# Side-chain swaps in a minibinder against phosphopantetheine adenylyltransferase

The target is phosphopantetheine adenylyltransferase from Flavobacteriales.

Target sequence: MKKSACFPGSFDPFTKGHEDIIRKGLDLFDEIVIAVGINSTKNYLFPLENRLKHIQSCFENQPKIRVITYQKLTVDLCKDEGCNYILRGLRDVKDFNYEVPIALMNRSMTDIETVFLIPDTSLFAINATIIREIYKNGGKIDKYVTNFEQLVK

Starting binder: DEETREILLQIKRMVKRYPKFSAKQVIITLFSLAMVIQGGTITDEDKDLIREIVDRLGIDFSEDELRKELKKMGPGISDEIIDELFDIIKR

This is the structural model for those sequences.
Amino acid sequence: MKKSACFPGSFDPFTKGHEDIIRKGLDLFDEIVIAVGINSTKNYLFPLENRLKHIQSCFENQPKIRVITYQKLTVDLCKDEGCNYILRGLRDVKDFNYEVPIALMNRSMTDIETVFLIPDTSLFAINATIIREIYKNGGKIDKYVTNFEQLVK
Amino acid sequence: DEETREILLQIKRMVKRYPKFSAKQVIITLFSLAMVIQGGTITDEDKDLIREIVDRLGIDFSEDELRKELKKMGPGISDEIIDELFDIIKR
Repeated sequence: MKKSACFPGSFDPFTKGHEDIIRKGLDLFDEIVIAVGINSTKNYLFPLENRLKHIQSCFENQPKIRVITYQKLTVDLCKDEGCNYILRGLRDVKDFNYEVPIALMNRSMTDIETVFLIPDTSLFAINATIIREIYKNGGKIDKYVTNFEQLVK
Repeated sequence: DEETREILLQIKRMVKRYPKFSAKQVIITLFSLAMVIQGGTITDEDKDLIREIVDRLGIDFSEDELRKELKKMGPGISDEIIDELFDIIKR
């Protein structure tokens, strides 16, 4: 039976931490749908078009990966895309306290299960919020973001 | 904080998506709200969101029954957090 997972997020930006989780997930799933959320009330640092092209550039030769946008509940996205799983990463207790309530709700209301993977410890410090602050203040972020040039051009 | 509010808004969207809830779904939702309370600082606006979510569930069980069921969920949530949840619900 084909096992497909959705990997949802804003990806503002898509980081090496996100990338590591997805690459580890390819050992478990036959397909991973990277789903870029659209929320009209959010101010994104990087334009949607740039974020999409950037993510795609990280997986150009990977037939198991699809990159899409969505503007619905994650569980409804999963049903529309034929995914029985949600893939997420966990690094610490803070992630646990924020991710598990959503995962419990998703499972209780649907048959969608959430699979959590732990990234390499070298990537634990990578945080999109911190990366955005570094970039806003003129700092370089290329060591946290694969193919950084694709994100800004 | 902003993360707490974002999680509560997601839970609210989930409960608004469905017309009615089983007893198990009600208990799991309350447990999830308790986890959110445990995980962060709860503002007055967050408390309003929690009340909206609970109102949407249409709970027909006594507080005593709900507390018993929440304790059965396991050691992840302390009695103090359960107390805080019910204090928020009751205003």

Every structure and binding outcome described here was predicted by computation, and none was measured.

## The second helix, facing the target's Pro101 to Met109

Round 1 tried Q25W, which seemed not to matter for predicted binding. Gln25, in the binder's second helix, had hydrogen-bonded to the backbone of the target's Ser108 and rested against its Met109. Tryptophan gave up that bond but lay across the target's Met105, Ser108 and Met109, so broader packing may have offset the loss. The starting design remained the incumbent, the best design so far.

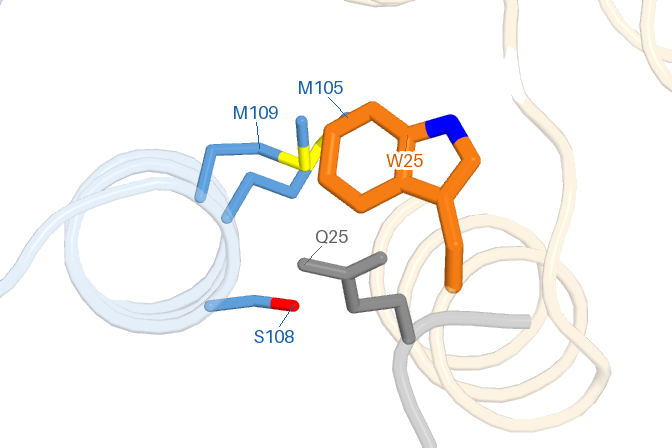
Q25W beside the target's Met105, Ser108 and Met109, with the old side chain gray, the new one orange and target residues blue. Only one of the repeated predictions is pictured each time, with dashes for its possible hydrogen bonds; a bond that most other predictions lack is treated as absent in the text.

In round 2, S32L greatly weakened the predicted association relative to the incumbent. The binder's Ser32 had sat against the target's Pro101 and Met105, hydrogen-bonding to the proline's backbone. With leucine, no reliable bound arrangement emerged, suggesting too little room for a bulky side chain.

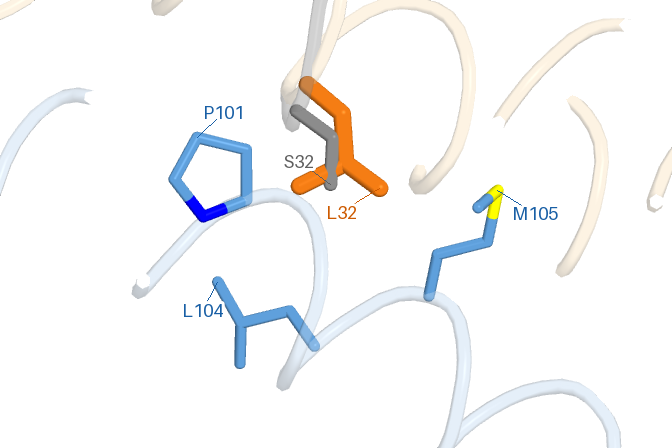
S32L with the target's Pro101, Leu104 and Met105.

With Q25F, in round 3, the binder was predicted to grip about as well as the incumbent. Phenylalanine only grazed the target's Met105, Ser108 and Met109 and could not replace glutamine's hydrogen bond. That bond again appeared dispensable, and the swap was not kept.

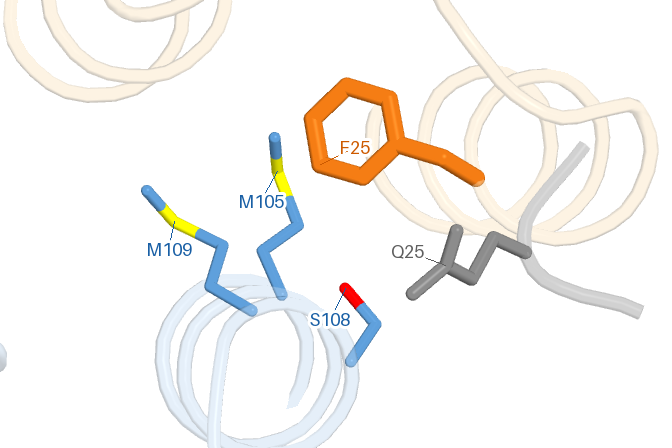
Q25F with the target's Met105, Ser108 and Met109.

Predicted binding fell after Q25E in round 4. Glutamate lost the hydrogen bond and only brushed the target's Ser108 and Met109. Since both aromatic residues had done without the bond, charge was the likelier problem: a carboxylate cannot donate to a backbone carbonyl and is a poor neighbor for methionine.

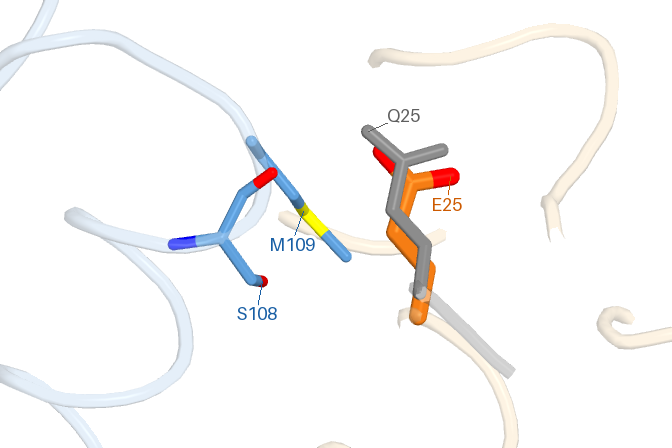
Q25E with the target's Ser108 and Met109.

## Contacts along both helices and the loop between them

Round 5 paired R13L/F31L, which seemed to hurt modelled binding. Arg13, in the binder's first helix, had leaned on the target's Leu73, which leucine scarcely reached. In the second helix, Phe31 had covered the target's Leu104, whereas Leu31 found no lasting contact. Both replacements may have been too short, but their effects could not be separated.

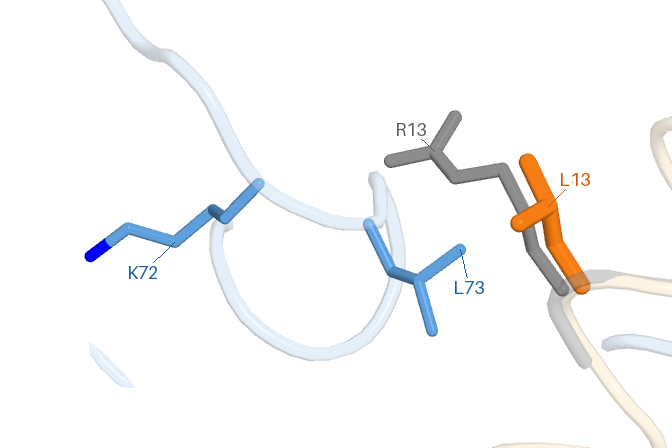
R13L with the target's Lys72 and Leu73.

In round 6, M35L/G58N sharply weakened the computed association, leaving no trustworthy model of the complex. The binder's Met35 had nestled among the target's Phe96, Val100 and Pro101, a hydrophobic patch that branched leucine may fit less well than flexible methionine. The binder's Gly58 had made no steady target contact, but replacing a loop glycine can strain a fold, so either swap could have been responsible.

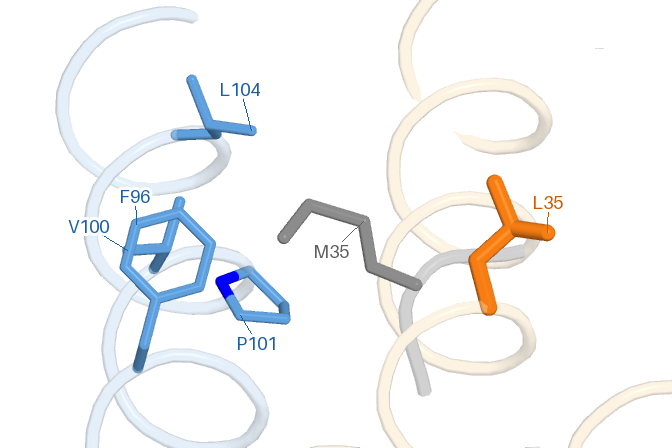
M35L, laid onto the earlier design's pose, with the target's Phe96, Val100, Pro101 and Leu104.

With R17K/F21Y, in round 7, the binder was expected to grip less well. Lysine at position 17 of the first helix preserved arginine's salt bridge to the target's Asp76 and its packing on Leu73. In the binder's following loop, tyrosine met the target's Met109 just as phenylalanine had. These similar contacts did not explain the decline.

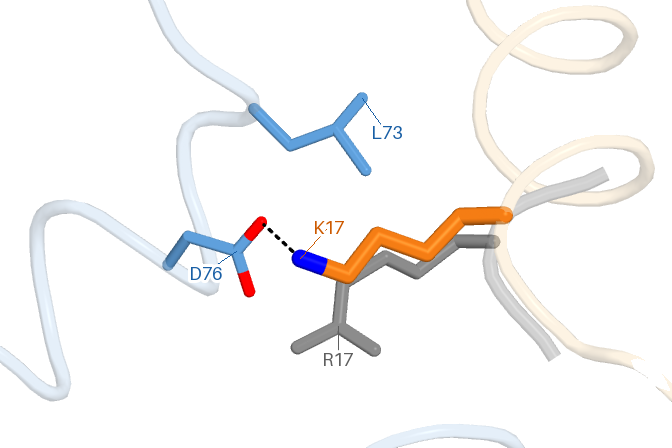
R17K with the target's Leu73 and Asp76.

Predicted binding was essentially unchanged after F21K/F31Y in round 8. The binder's Lys21 still touched the target's Met109, presumably through its hydrocarbon stem, and Tyr31 kept a ring on the target's Leu104. The binder's Tyr18 also gained a hydrogen bond to the target's Lys79 and contact with Thr110, but with no net benefit the incumbent stayed.

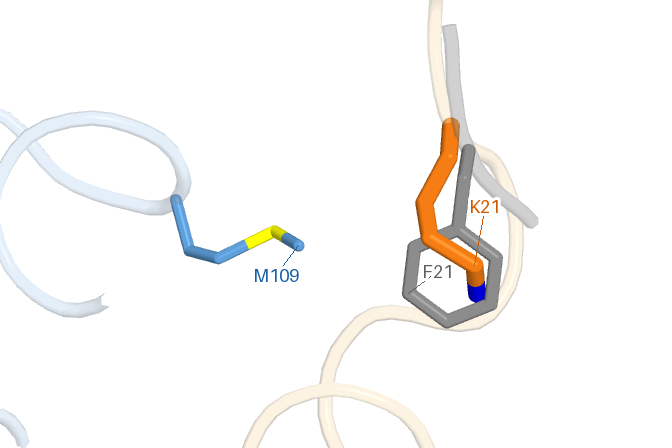
F21K with the target's Met109.

## The first helix, facing the target's Leu73, Asp76 and Lys94

Round 9 tested E3T/R17L, which appeared to harm predicted binding. The binder's Thr3 still lay against the target's Tyr98 but lacked glutamate's salt bridge to Lys94. Likewise, the binder's Leu17 kept the target's Leu73 but lacked arginine's bridge to Asp76. Losing complementary charges was a plausible cause, though neither bridge was tested alone.

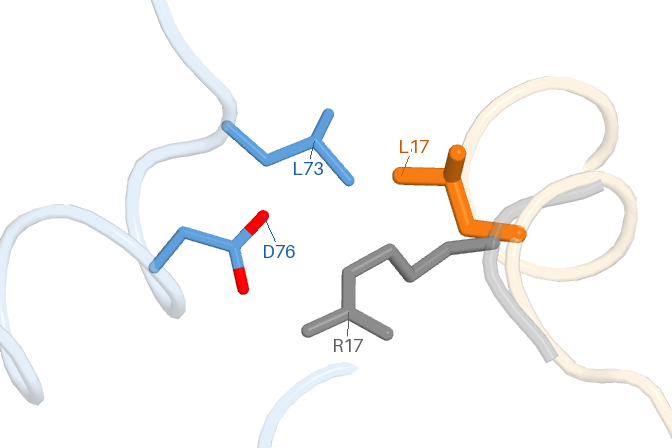
R17L with the target's Leu73 and Asp76.

Relative to the incumbent, R13A/M14N weakened the predicted association severely in round 10, and no dependable pose was found. The binder's Arg13 had touched only the target's Leu73, while its Met14 had bridged the target's Leu73, Val75, Met105 and Met109. Short, polar asparagine is chemically ill suited to such an oily surface.

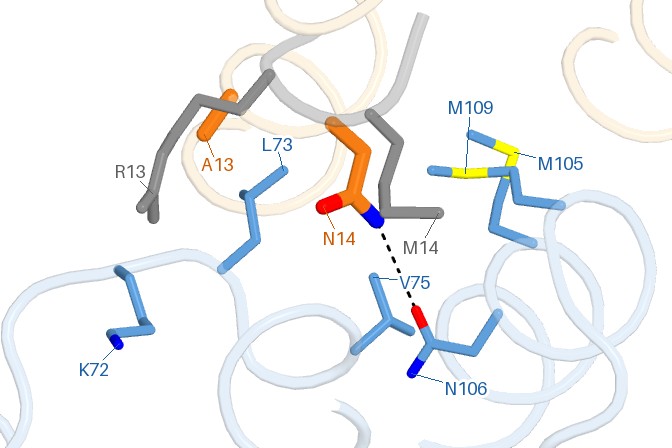
R13A/M14N with the target's Lys72, Leu73, Val75, Met105, Asn106 and Met109.

With R13A alone, in round 11, the modelled grip was about the same as the incumbent's, and the swap was not kept. Alanine hardly reached the target's Leu73, so arginine's packing there seemed expendable. This pointed to M14N as the main cause of the previous round's drop. It also cast suspicion on F31L in round 5, although leucine at position 13 was never tested alone.

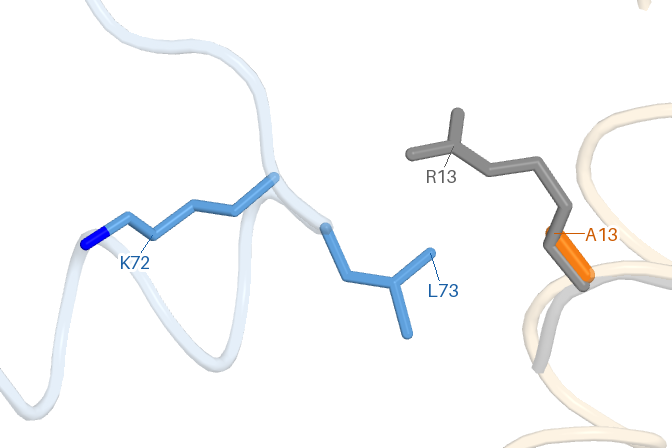
R13A with the target's Lys72 and Leu73.

## The surface around the target's Pro101, Leu104 and Met105

Predicted binding improved after T29A/S32A in round 12, and this design became the incumbent. In the binder's second helix, Ala29 kept threonine's contact with the target's Met105. Ala32 still met the target's Pro101 and Met105, without serine's hydrogen bond. Alanine favors helices and puts no hydroxyl against a nonpolar surface, which might explain the gain, though neither swap could be credited alone.

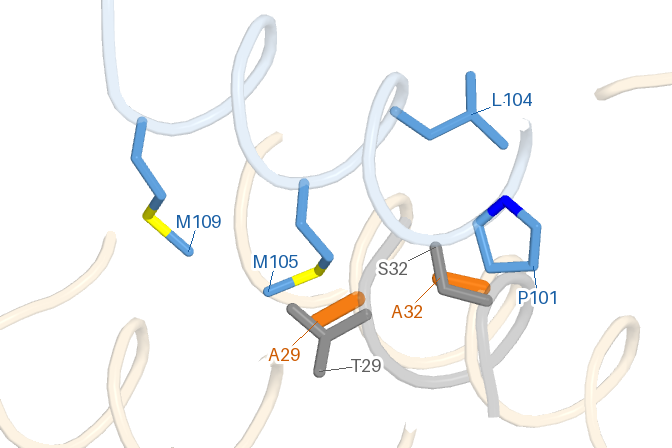
T29A/S32A with the target's Pro101, Leu104, Met105 and Met109.

Round 13 made A32E on the new incumbent, and it seemed to hurt predicted binding badly. Where alanine had fitted against the target's Pro101 and Met105, glutamate yielded no credible complex. It probably both crowded the site and buried an unpaired charge.

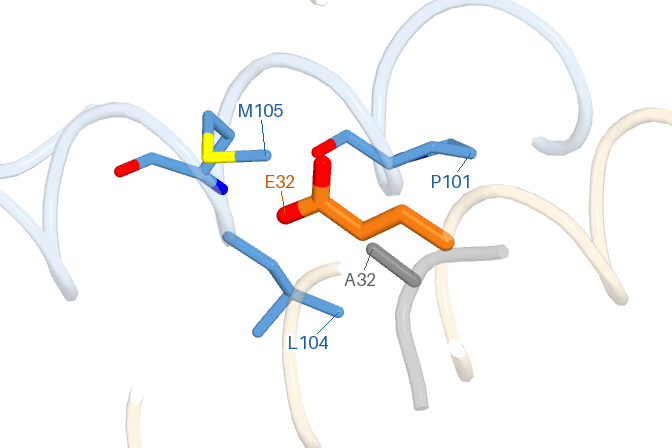
A32E with the target's Pro101, Leu104 and Met105.

In round 14, Q10E/A32L left the computed association far weaker than the incumbent's. In the binder's first helix, Gln10 had hydrogen-bonded to the target's Tyr98 and packed against Ile102, whereas glutamate bonded to the target's Thr74 instead. The binder's Leu32 touched the target's Pro101 and Ile102 rather than Pro101 and Met105, and its Phe31 lost the target's Leu104. This rearrangement was consistent with crowding at position 32, as in round 2, though Q10E may have contributed.

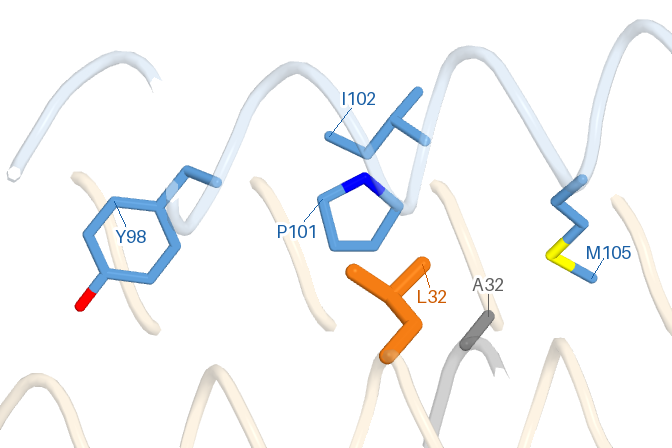
A32L with the target's Tyr98, Pro101, Ile102 and Met105.

With I28V, in round 15, the binder was predicted to grip better, and the swap joined both alanines in the incumbent. Valine, in the second helix, met the target's Leu104 and Ser108 just as isoleucine had. The smaller side chain may have fitted more comfortably, but the unchanged contacts did not reveal why.

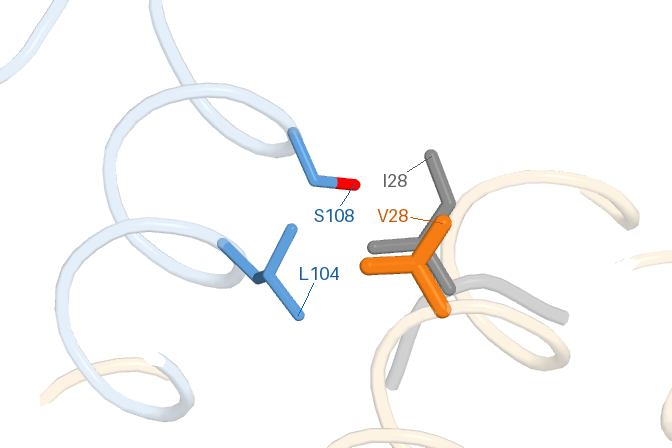
I28V with the target's Leu104 and Ser108.

## The binder's N-terminal end and a loop

Computed binding improved after E3D/G40S in round 16, and both swaps were kept. The binder's Asp3 retained glutamate's salt bridge to the target's Lys94 and its packing on Tyr98. At position 40, in a binder loop, neither glycine nor serine made lasting contact with the target. The contacts thus offered no explanation, and the credit could not be divided.

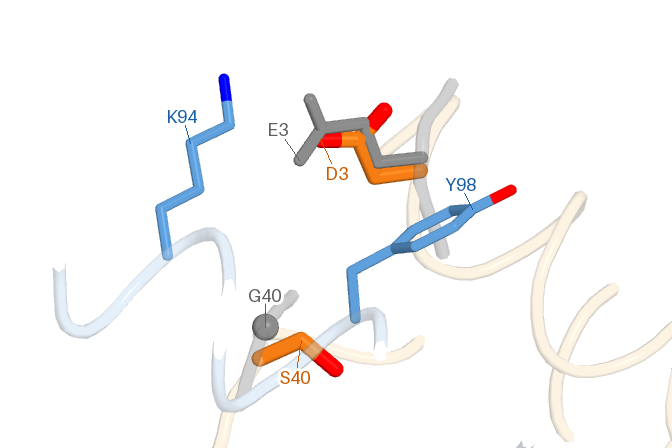
E3D/G40S with the target's Lys94 and Tyr98.

## What this target wants from a binder

The best design overall carried E3D/I28V/T29A/S32A/G40S. It was predicted to bind far better than the start, with a confidently modelled interface.

Final binder: DEDTREILLQIKRMVKRYPKFSAKQVIVALFALAMVIQGSTITDEDKDLIREIVDRLGIDFSEDELRKELKKMGPGISDEIIDELFDIIKR

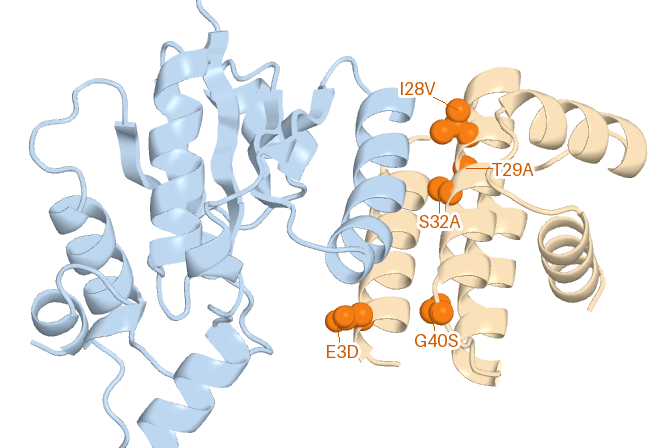
The whole final complex, with the target pale blue, the binder pale orange and side chains that differ from the start as orange spheres.

The predictions favored a compact, nonpolar face on the binder's second helix: Val28 against the target's Leu104 and Ser108, Ala29 against Met105, and Ala32 against Pro101 and Met105. Position 32 stood out, since every design with leucine or glutamate there fared far worse.

Around that face, they favored keeping larger hydrophobic side chains. The binder's Met14 spanned the target's Leu73, Val75, Met105 and Met109 and appeared not to tolerate asparagine. Paired swaps gave weaker support for methionine at binder position 35, on the target's Phe96, Val100 and Pro101, and an aromatic ring at 31, on the target's Leu104.

At the edges, the models favored an acidic residue at binder position 3 for the target's Lys94 and arginine at 17 for its Asp76, again on paired evidence. Binder position 13 tolerated alanine, and position 25 accepted glutamine or an aromatic residue but not glutamate. Overall, the predictions favored small side chains where the surfaces meet closely, with charges kept off the hydrophobic patch and placed beside an opposite charge.